Interviewer: Which surface of the target, a STAS domain-containing protein from Methylococcaceae, does this nanobody cover?

Designer: It covers a largely hydrophobic patch formed by helices, along with neighbouring loops that carry acidic residues. Every structure and outcome here is a computational prediction, not a measurement.

Interviewer: The target sequence is: MTTNVQCNEGICLLKLGNELTIYNVAEYKQQLETGWQQNQELHLDLSDVLEIDSAGVQLLLWLKKTAGSLKLVHHSKAVIEVFELLNLTAHFGDPIILTQ

The starting nanobody is: EVQLVESGGGLVQAGGSLRLFCAASGFTVSNAIVAWLRQAPGKRREWVAYIDPDGDTQYADSVRDRFTISRDNAKNTVSLQMNSLKPEDTAIYFCAALGAGLGARRRRGGSGIHWGQGTQVTVSS

Co-folded model of the target and the binder:
Amino acid sequence: MTTNVQCNEGICLLKLGNELTIYNVAEYKQQLETGWQQNQELHLDLSDVLEIDSAGVQLLLWLKKTAGSLKLVHHSKAVIEVFELLNLTAHFGDPIILTQ
Amino acid sequence: EVQLVESGGGLVQAGGSLRLFCAASGFTVSNAIVAWLRQAPGKRREWVAYIDPDGDTQYADSVRDRFTISRDNAKNTVSLQMNSLKPEDTAIYFCAALGAGLGARRRRGGSGIHWGQGTQVTVSS
């Protein structure tokens, strides 16, 4: 019974670690099942993600379909590269803000 | 070693059809997101379609209802059926794959995305 999901006033935040891959998507899904209800707005902070694979993208796509409100914030370079390849920025609708 | 090889390109008149194939080795296409992209002369490479491991598909607005991406797991291939072709569909078409566990830590140098060499499609008016 562990979760890094932090919820306040109907908005939940999960900051992802260095990987969003087949090796840890089950862990993220368990954290979400423990700490997030699908009627709550979910923010995913992607700033630390150094590697993303197809399983990671599938988790994001699943969240987009099932969450009432999903916001992706602080896209890392690795995430941006995959999102541009697959045209996912338009699909998710979150702005990608380049930081200095 | 992961490898993608495109085939099926050629010259076709406007209104015609072509079917492109992307043959994969070194991974199983049903575990990957496989995309088609294209690059027309003088333009940036643009995304055309993808199919994910669940079989869900997405298409660029410019090709929706004319192109169909599909997967043949027995042959480990992904195909792109292109109907009602227009001169503006002329481009080099590439397949690309993002597989489970095929990220940076599992390969030397570069992105976790694997590319084929491309196949030319030319649509004459």

Numbering is sequential along each chain, not by an antibody scheme. The first trial combines A35R, D54M and S111R. Binder Ala35 and Ser111 graze target Leu86 and Glu81 respectively, while Asp54 hydrogen-bonds to target Gln58. What would you expect?

Designer: Expect much weaker binding, likely. No reliable bound arrangement emerges. Arginine may be too large and charged for the space beside target Leu86, but the edits can't be separated.

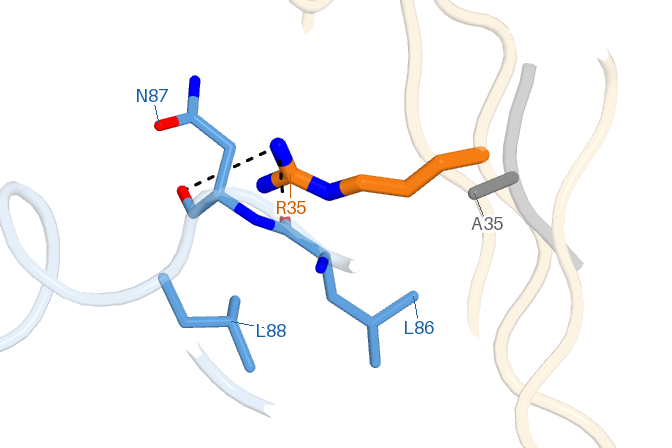
A35R beside target Leu86, Asn87 and Leu88, with the old side chain gray, the new one orange and target residues blue. Only one of the repeated predictions is pictured each time, with dashes for its possible hydrogen bonds; the text follows the consensus of the predictions, so the two can differ.

Interviewer: Binder Ala96, at the base of CDR3, just reaches target Leu85. Does A96D improve binding?

Designer: No, predicted binding declines sharply. The aspartate presses against target Leu85, which loses its contact with binder Ile113. Placing a charge against that leucine is probably costly.

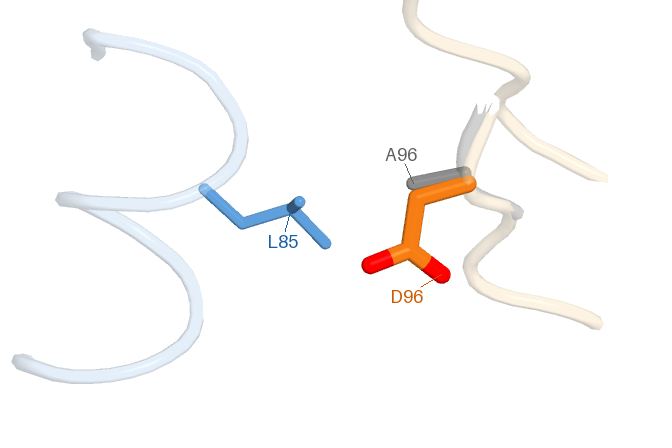
A96D beside target Leu85.

Interviewer: In CDR3, Arg106 lies against target Tyr23 and hydrogen-bonds to it, while Ile113 contacts target Glu81, Val82 and Leu85. Say whether R106F with I113L raises binding.

Designer: It doesn't; it lowers predicted binding. The phenylalanine sits instead on target Asn18, Glu19 and Leu50, and the leucine retains only Leu85. Either edit could be responsible.

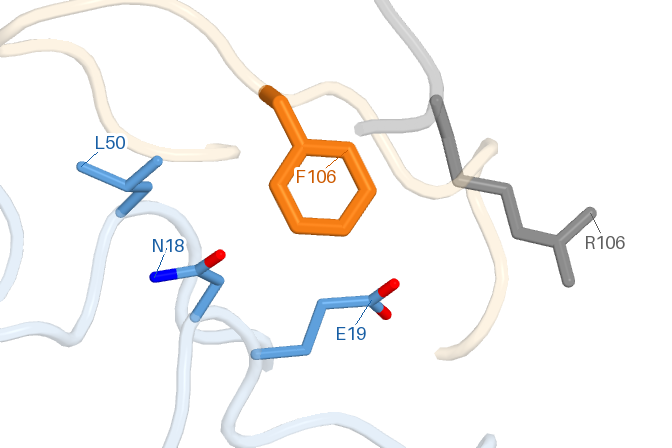
R106F with target Asn18, Glu19 and Leu50, the old binder overlaid on the new pose.

Interviewer: Binder Asn31 and Gly101 make backbone hydrogen bonds to target Ser54 and Asp53 respectively, and Tyr50 covers target Leu86 and Leu88. What do N31D, Y50L and G101S do to the interaction?

Designer: They greatly loosen the modelled interaction. Both hydrogen bonds disappear, and the smaller Leu50 reaches target Leu86 but not Leu88. These losses plausibly add up.

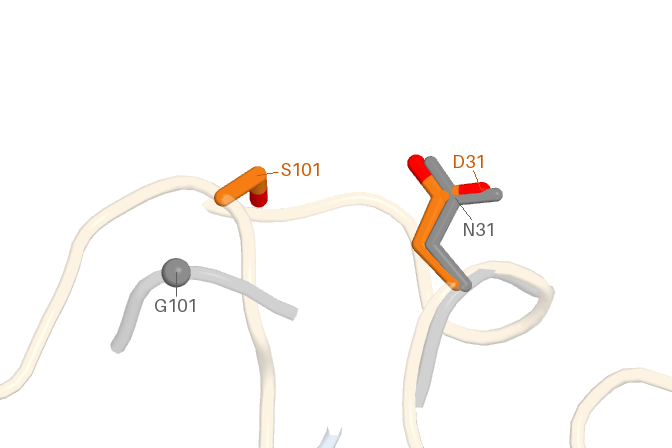
G101S and N31D, the old binder overlaid on the new pose, with no target residue near enough to draw.

Interviewer: Ile33 in CDR1 nestles among target Ser54, Val57 and Leu86. Would an I33D variant lose grip?

Designer: Yes, its predicted grip loosens severely. The aspartate keeps only Leu86, the pose shifts, and binder Trp47 and Tyr50 each lose a leucine contact. This mostly nonpolar spot appears to suit a charge poorly.

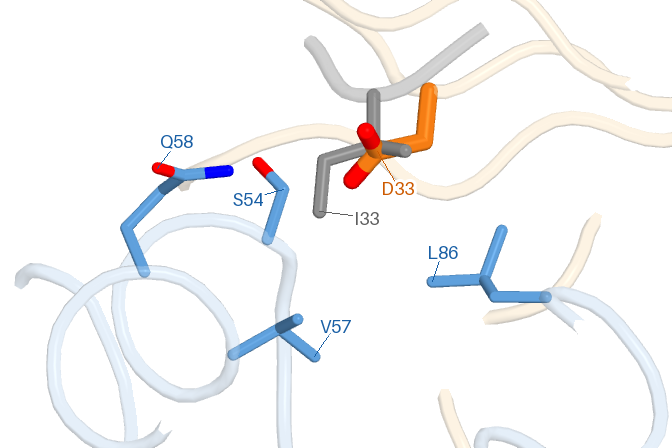
I33D with target Ser54, Val57, Gln58 and Leu86.

Interviewer: Leu98 in CDR3 rests on target Asp53, Ser54 and Val82, and Arg106 on target Tyr23. What would you expect from L98K with R106Y?

Designer: Expect far weaker binding, probably. The complex is too uncertain to read contacts from. Lysine may fit badly against target Val82 despite the nearby aspartate, though this trial doesn't isolate it.

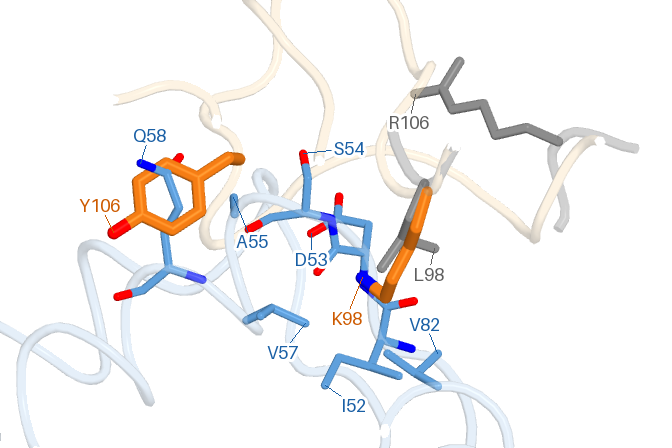
L98K and R106Y overlaid on the earlier pose, with target residues including Asp53, Ser54 and Val82.

Interviewer: Binder Ile113 spans target Glu81, Val82 and Leu85. Does I113W improve on the working design?

Designer: No, computed binding declines. Tryptophan keeps Val82 and Leu85 and reaches target Leu86, but leaves Glu81. Shape seems to matter more than hydrophobic bulk along this helix.

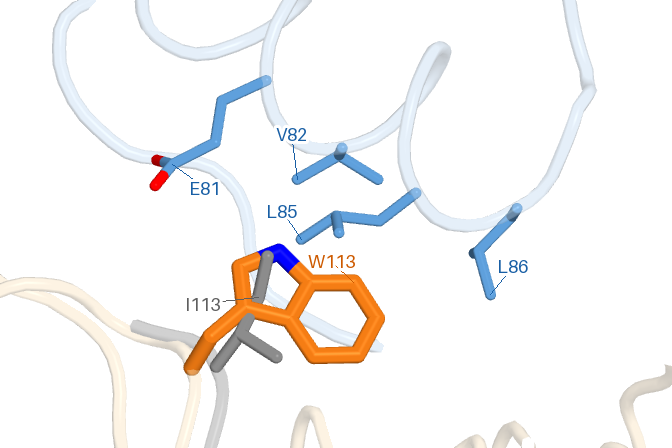
I113W with target Glu81, Val82, Leu85 and Leu86.

Interviewer: Asp52 in CDR2 brushes target Leu61. Does D52F raise binding?

Designer: It doesn't; predicted binding falls. The ring settles on Leu61, but binder Tyr50 leaves target Leu88, Asp54 loses its hydrogen bond to target Gln58, and Asp56 its salt bridge to target Lys65. The added bulk probably disturbs its neighbours.

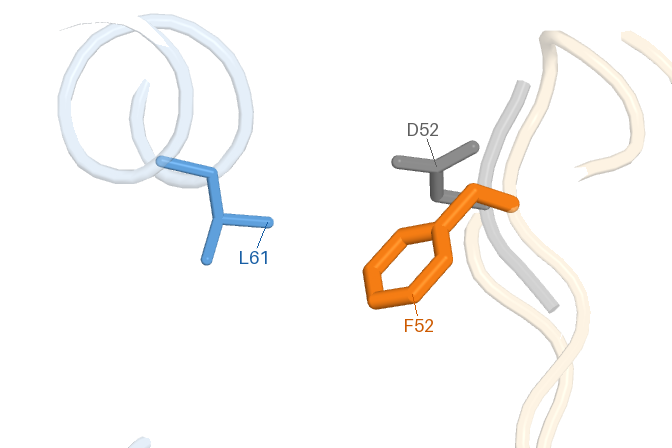
D52F beside target Leu61.

Interviewer: I33V trims the binder side chain that meets target Ser54, Val57 and Leu86. What does that do?

Designer: It loosens the predicted interaction. Valine no longer reaches Ser54, although binder Asp52 gains contact with target Leu61 and Asp54 pairs with target Lys65. Isoleucine's extra carbon apparently fills useful space.

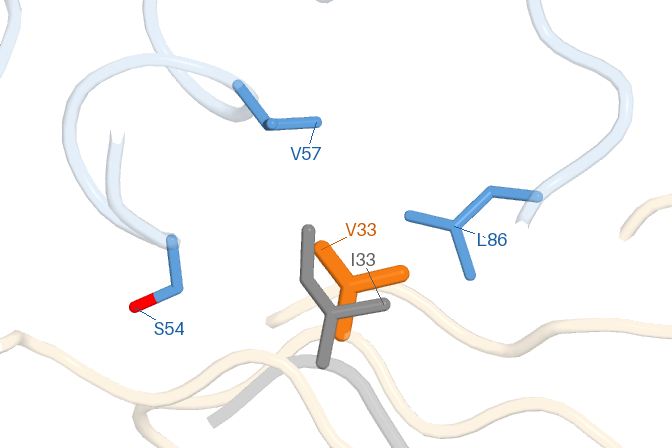
I33V with target Ser54, Val57 and Leu86.

Interviewer: Binder Gly101 makes a backbone hydrogen bond to target Asp53, and Ser111 skims target Glu81. Would G101Y with S111F lose grip?

Designer: No, its modelled grip stays about the same, and the starting nanobody remains the working design. Tyrosine keeps the backbone bond, contacts target Thr21, Tyr23 and Glu51, and hydrogen-bonds to Glu51. The phenylalanine finds no stable partner, and binder Arg106 stops lying against Tyr23, perhaps offsetting the gains.

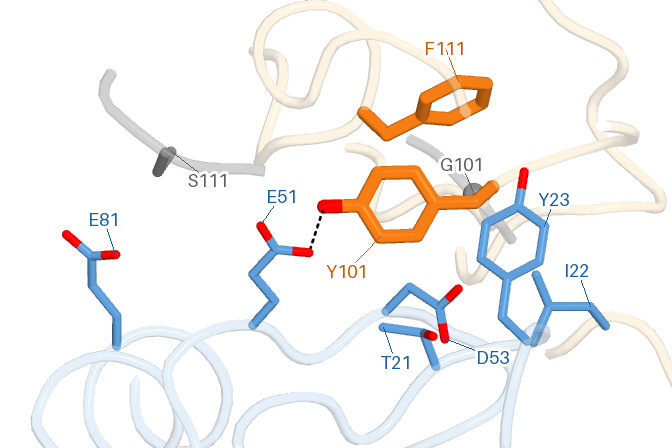
G101Y and S111F with target residues including Thr21, Tyr23, Glu51, Asp53 and Glu81.

Interviewer: What would you expect from Y50F with G101A, changing the binder's ring on target Leu86 and Leu88 and its glycine at target Asp53?

Designer: Expect stronger binding, probably, and both edits enter the working design. Phenylalanine keeps both leucines. Alanine preserves the backbone bond and fits against target Thr21 and Asp53, while binder Gly103 gains a backbone hydrogen bond to target Tyr23. A snugger CDR3 may help, but neither edit is tested alone.

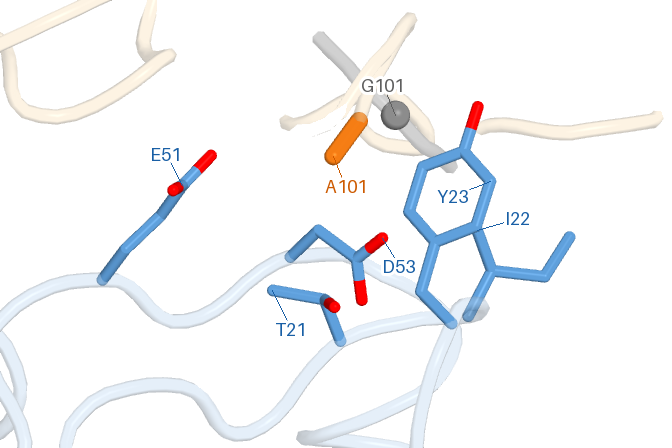
G101A with target Thr21, Ile22, Tyr23, Glu51 and Asp53.

Interviewer: Binder Leu98 still sits on target Asp53, Ser54 and Val82. Does L98N improve binding over the new working design?

Designer: No, predicted binding declines steeply, with no dependable placement on the target. Asparagine is branched like leucine but polar, suggesting that this position needs nonpolar packing.

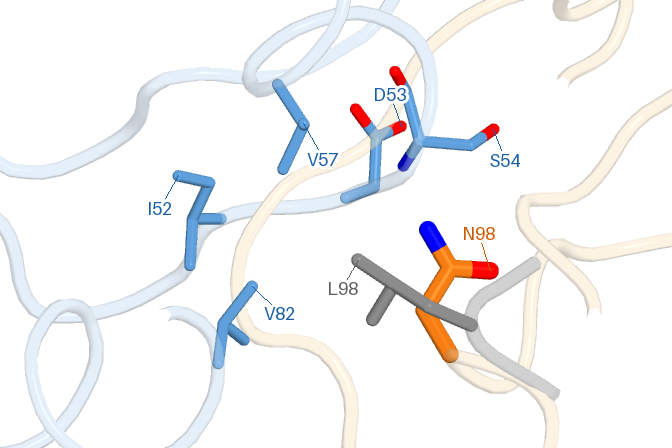
L98N overlaid on the earlier pose, with target Ile52, Asp53, Ser54, Val57 and Val82.

Interviewer: Say whether I113L alone raises binding, given the isoleucine's contacts with target Glu81, Val82 and Leu85.

Designer: It doesn't; it lowers computed binding greatly. Again only Leu85 remains in contact. The two side chains are equal in size, so the position of the branch probably determines the fit.

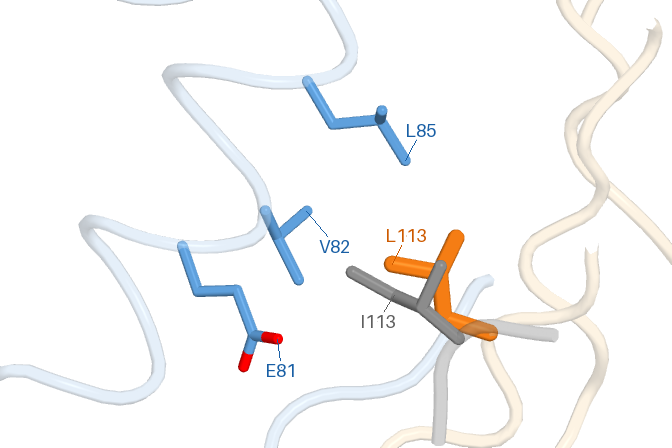
I113L with target Glu81, Val82 and Leu85.

Interviewer: Binder Ile33 meets target Ser54, Val57 and Leu86; Leu98 meets target Asp53, Ser54 and Val82; and Gly103 bonds to target Tyr23. What do I33V, L98M and G103N do together?

Designer: They loosen the predicted interaction drastically. There is no trustworthy pose to explain why. I33V is already unfavorable alone, and the other edits' shares are unknown.

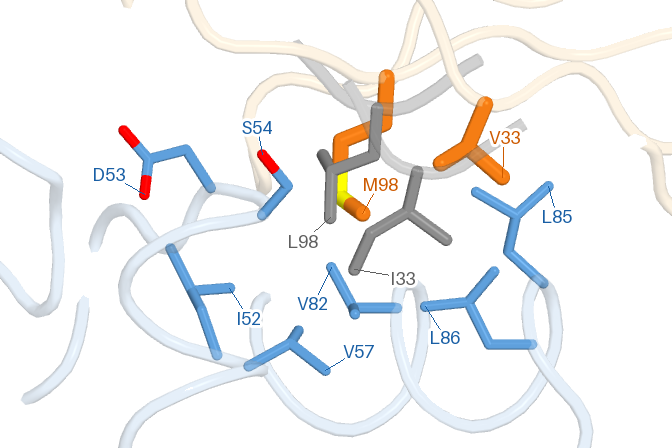
L98M and I33V with target residues including Ser54, Val57, Val82 and Leu86.

Interviewer: Binder Phe50 covers target Leu86 and Leu88, Gly99 bonds backbone to backbone with target Ser54, and Ala104 has no lasting contact. Would F50Y, G99L and A104E cost grip?

Designer: No, the predicted grip tightens, and all three carry forward. The restored tyrosine covers the same leucines, Leu99 keeps the backbone bond, and Glu104 has no steady partner. The contacts don't explain the gain.

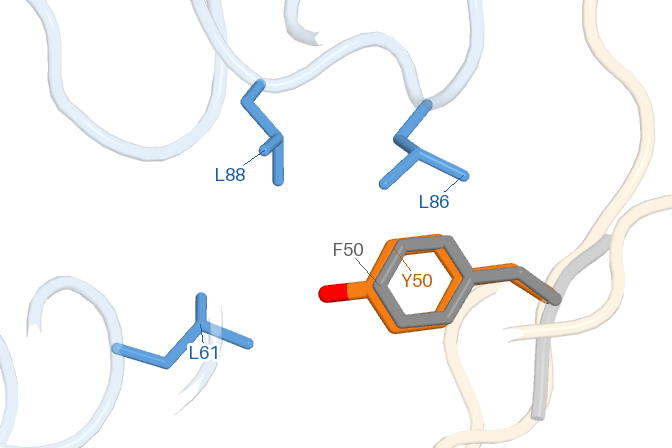
F50Y with target Leu61, Leu86 and Leu88.

Interviewer: Binder Arg106 now forms a salt bridge with target Glu19 and leans on Tyr23, while Asn31 retains its backbone bond to target Ser54. What would you expect from N31D with R106L?

Designer: Expect weaker binding, likely. The aspartate keeps that bond, but the leucine makes no sustained contact. Losing a positive charge beside the target's acidic loops is a plausible cause, though N31D may contribute.

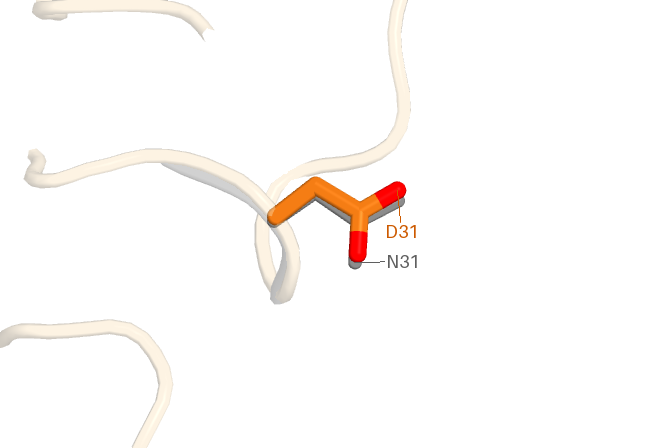
N31D, with no target residue near enough to draw.

Interviewer: Binder Ala32 and Gly110 lightly touch target Ser54 and Glu51 respectively, and Arg106 holds target Glu19 and Tyr23. Do A32Q, R106I and G110K improve binding?

Designer: No, modelled binding declines. Glutamine hydrogen-bonds to Ser54, isoleucine only grazes Glu51, and lysine finds no regular partner. Backbone bonds to target Ser54 move from binder Asn31 and Leu99 to Ile33 and Leu98, and binder Asp54 releases target Gln58. Both this rearrangement and the lost salt bridge may matter.

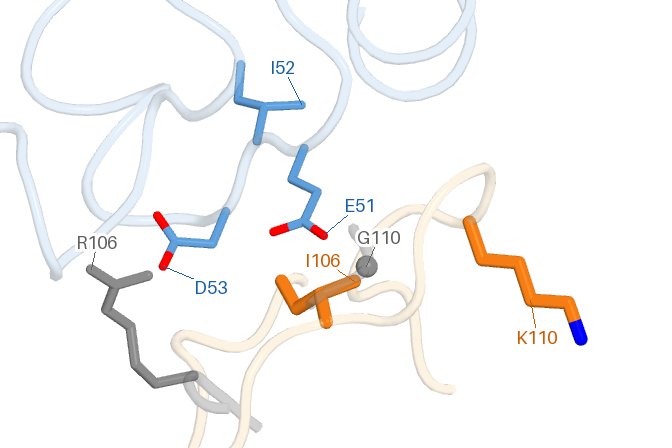
R106I and G110K with target Glu51, Ile52 and Asp53, the old binder overlaid on the new pose.

Interviewer: Pro53 in CDR2 rests against target Gln58. Say whether P53L raises binding.

Designer: It does in the prediction, and it joins the working design. Leucine contacts target Ser54 and Gln58 and makes a backbone hydrogen bond to Gln58. Binder Asp52 now also bonds to Gln58 and lies against it and target Leu61. Replacing proline frees a backbone NH and may let the loop settle closer.

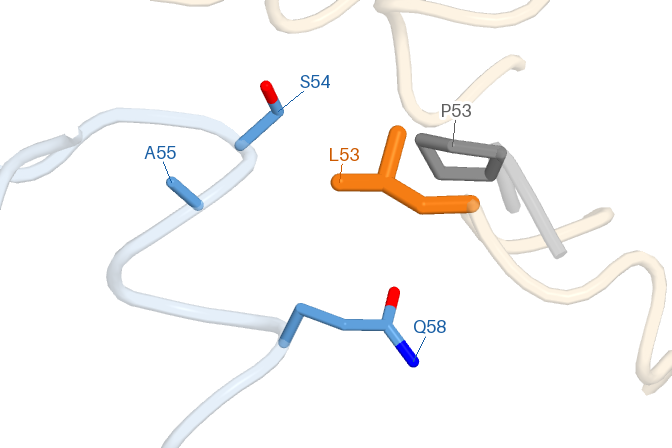
P53L with target Ser54, Ala55 and Gln58.

Interviewer: Binder Ala35 just reaches target Leu86, and Leu98 now contacts target Asp53, Ser54, Val57 and Val82. Would A35V with L98Y lose grip?

Designer: Yes, its predicted grip loosens greatly. Valine meets Leu86, and tyrosine keeps leucine's partners while hydrogen-bonding to the backbone of target Ile52. However, binder Asn31, Tyr50 and Ile113 lose their links to target Ser54, Leu86 and Glu81 respectively. The larger side chains may crowd the interface.

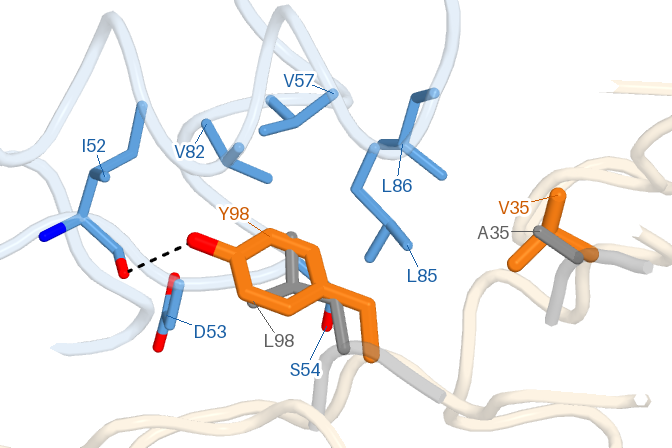
L98Y and A35V with target residues including Ile52, Val57, Val82 and Leu86.

Interviewer: Which design is best overall?

Designer: The one carrying P53L, G99L, G101A and A104E, with Tyr50 restored. It is predicted to bind far better than the start, and its interface is modelled with confidence. Its sequence is: EVQLVESGGGLVQAGGSLRLFCAASGFTVSNAIVAWLRQAPGKRREWVAYIDLDGDTQYADSVRDRFTISRDNAKNTVSLQMNSLKPEDTAIYFCAALLAALGERRRRGGSGIHWGQGTQVTVSS

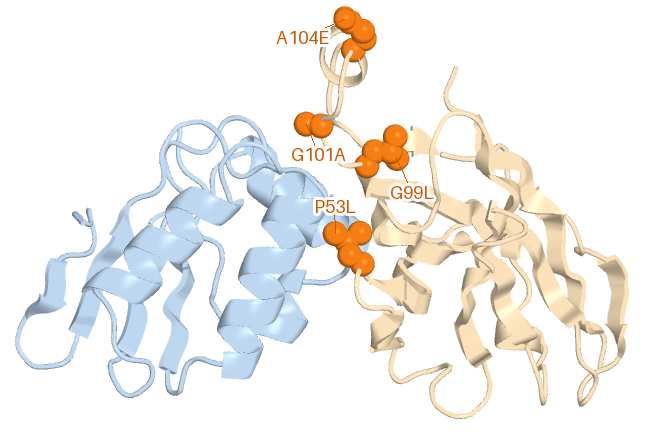
The whole final complex, target pale blue and binder pale orange, with side chains that differ from the start as orange spheres.

Interviewer: What does this target want from a binder?

Designer: The predictions favor a closely fitted hydrophobic core: binder Ile33, Leu98 and Ile113 against target Val57, Val82, Leu85 and Leu86, with an aromatic ring at binder position 50 over target Leu86 and Leu88. Framework Leu37, Trp47 and Trp115 also cover this patch, though no trial varies them.

Around that core, they favor backbone hydrogen bonds to target Asp53 and Ser54, binder Leu53 and its flanking aspartates at target Gln58, and binder Asp56 paired with target Lys65. The best design also has a compact Ala101 and keeps Arg106 by target Glu19 and Glu51, although those binder positions only change alongside others.

They disfavor charged or polar replacements in the core, shortening Ile33, reshaping Ile113, and bulk that gains a local contact at its neighbours' expense.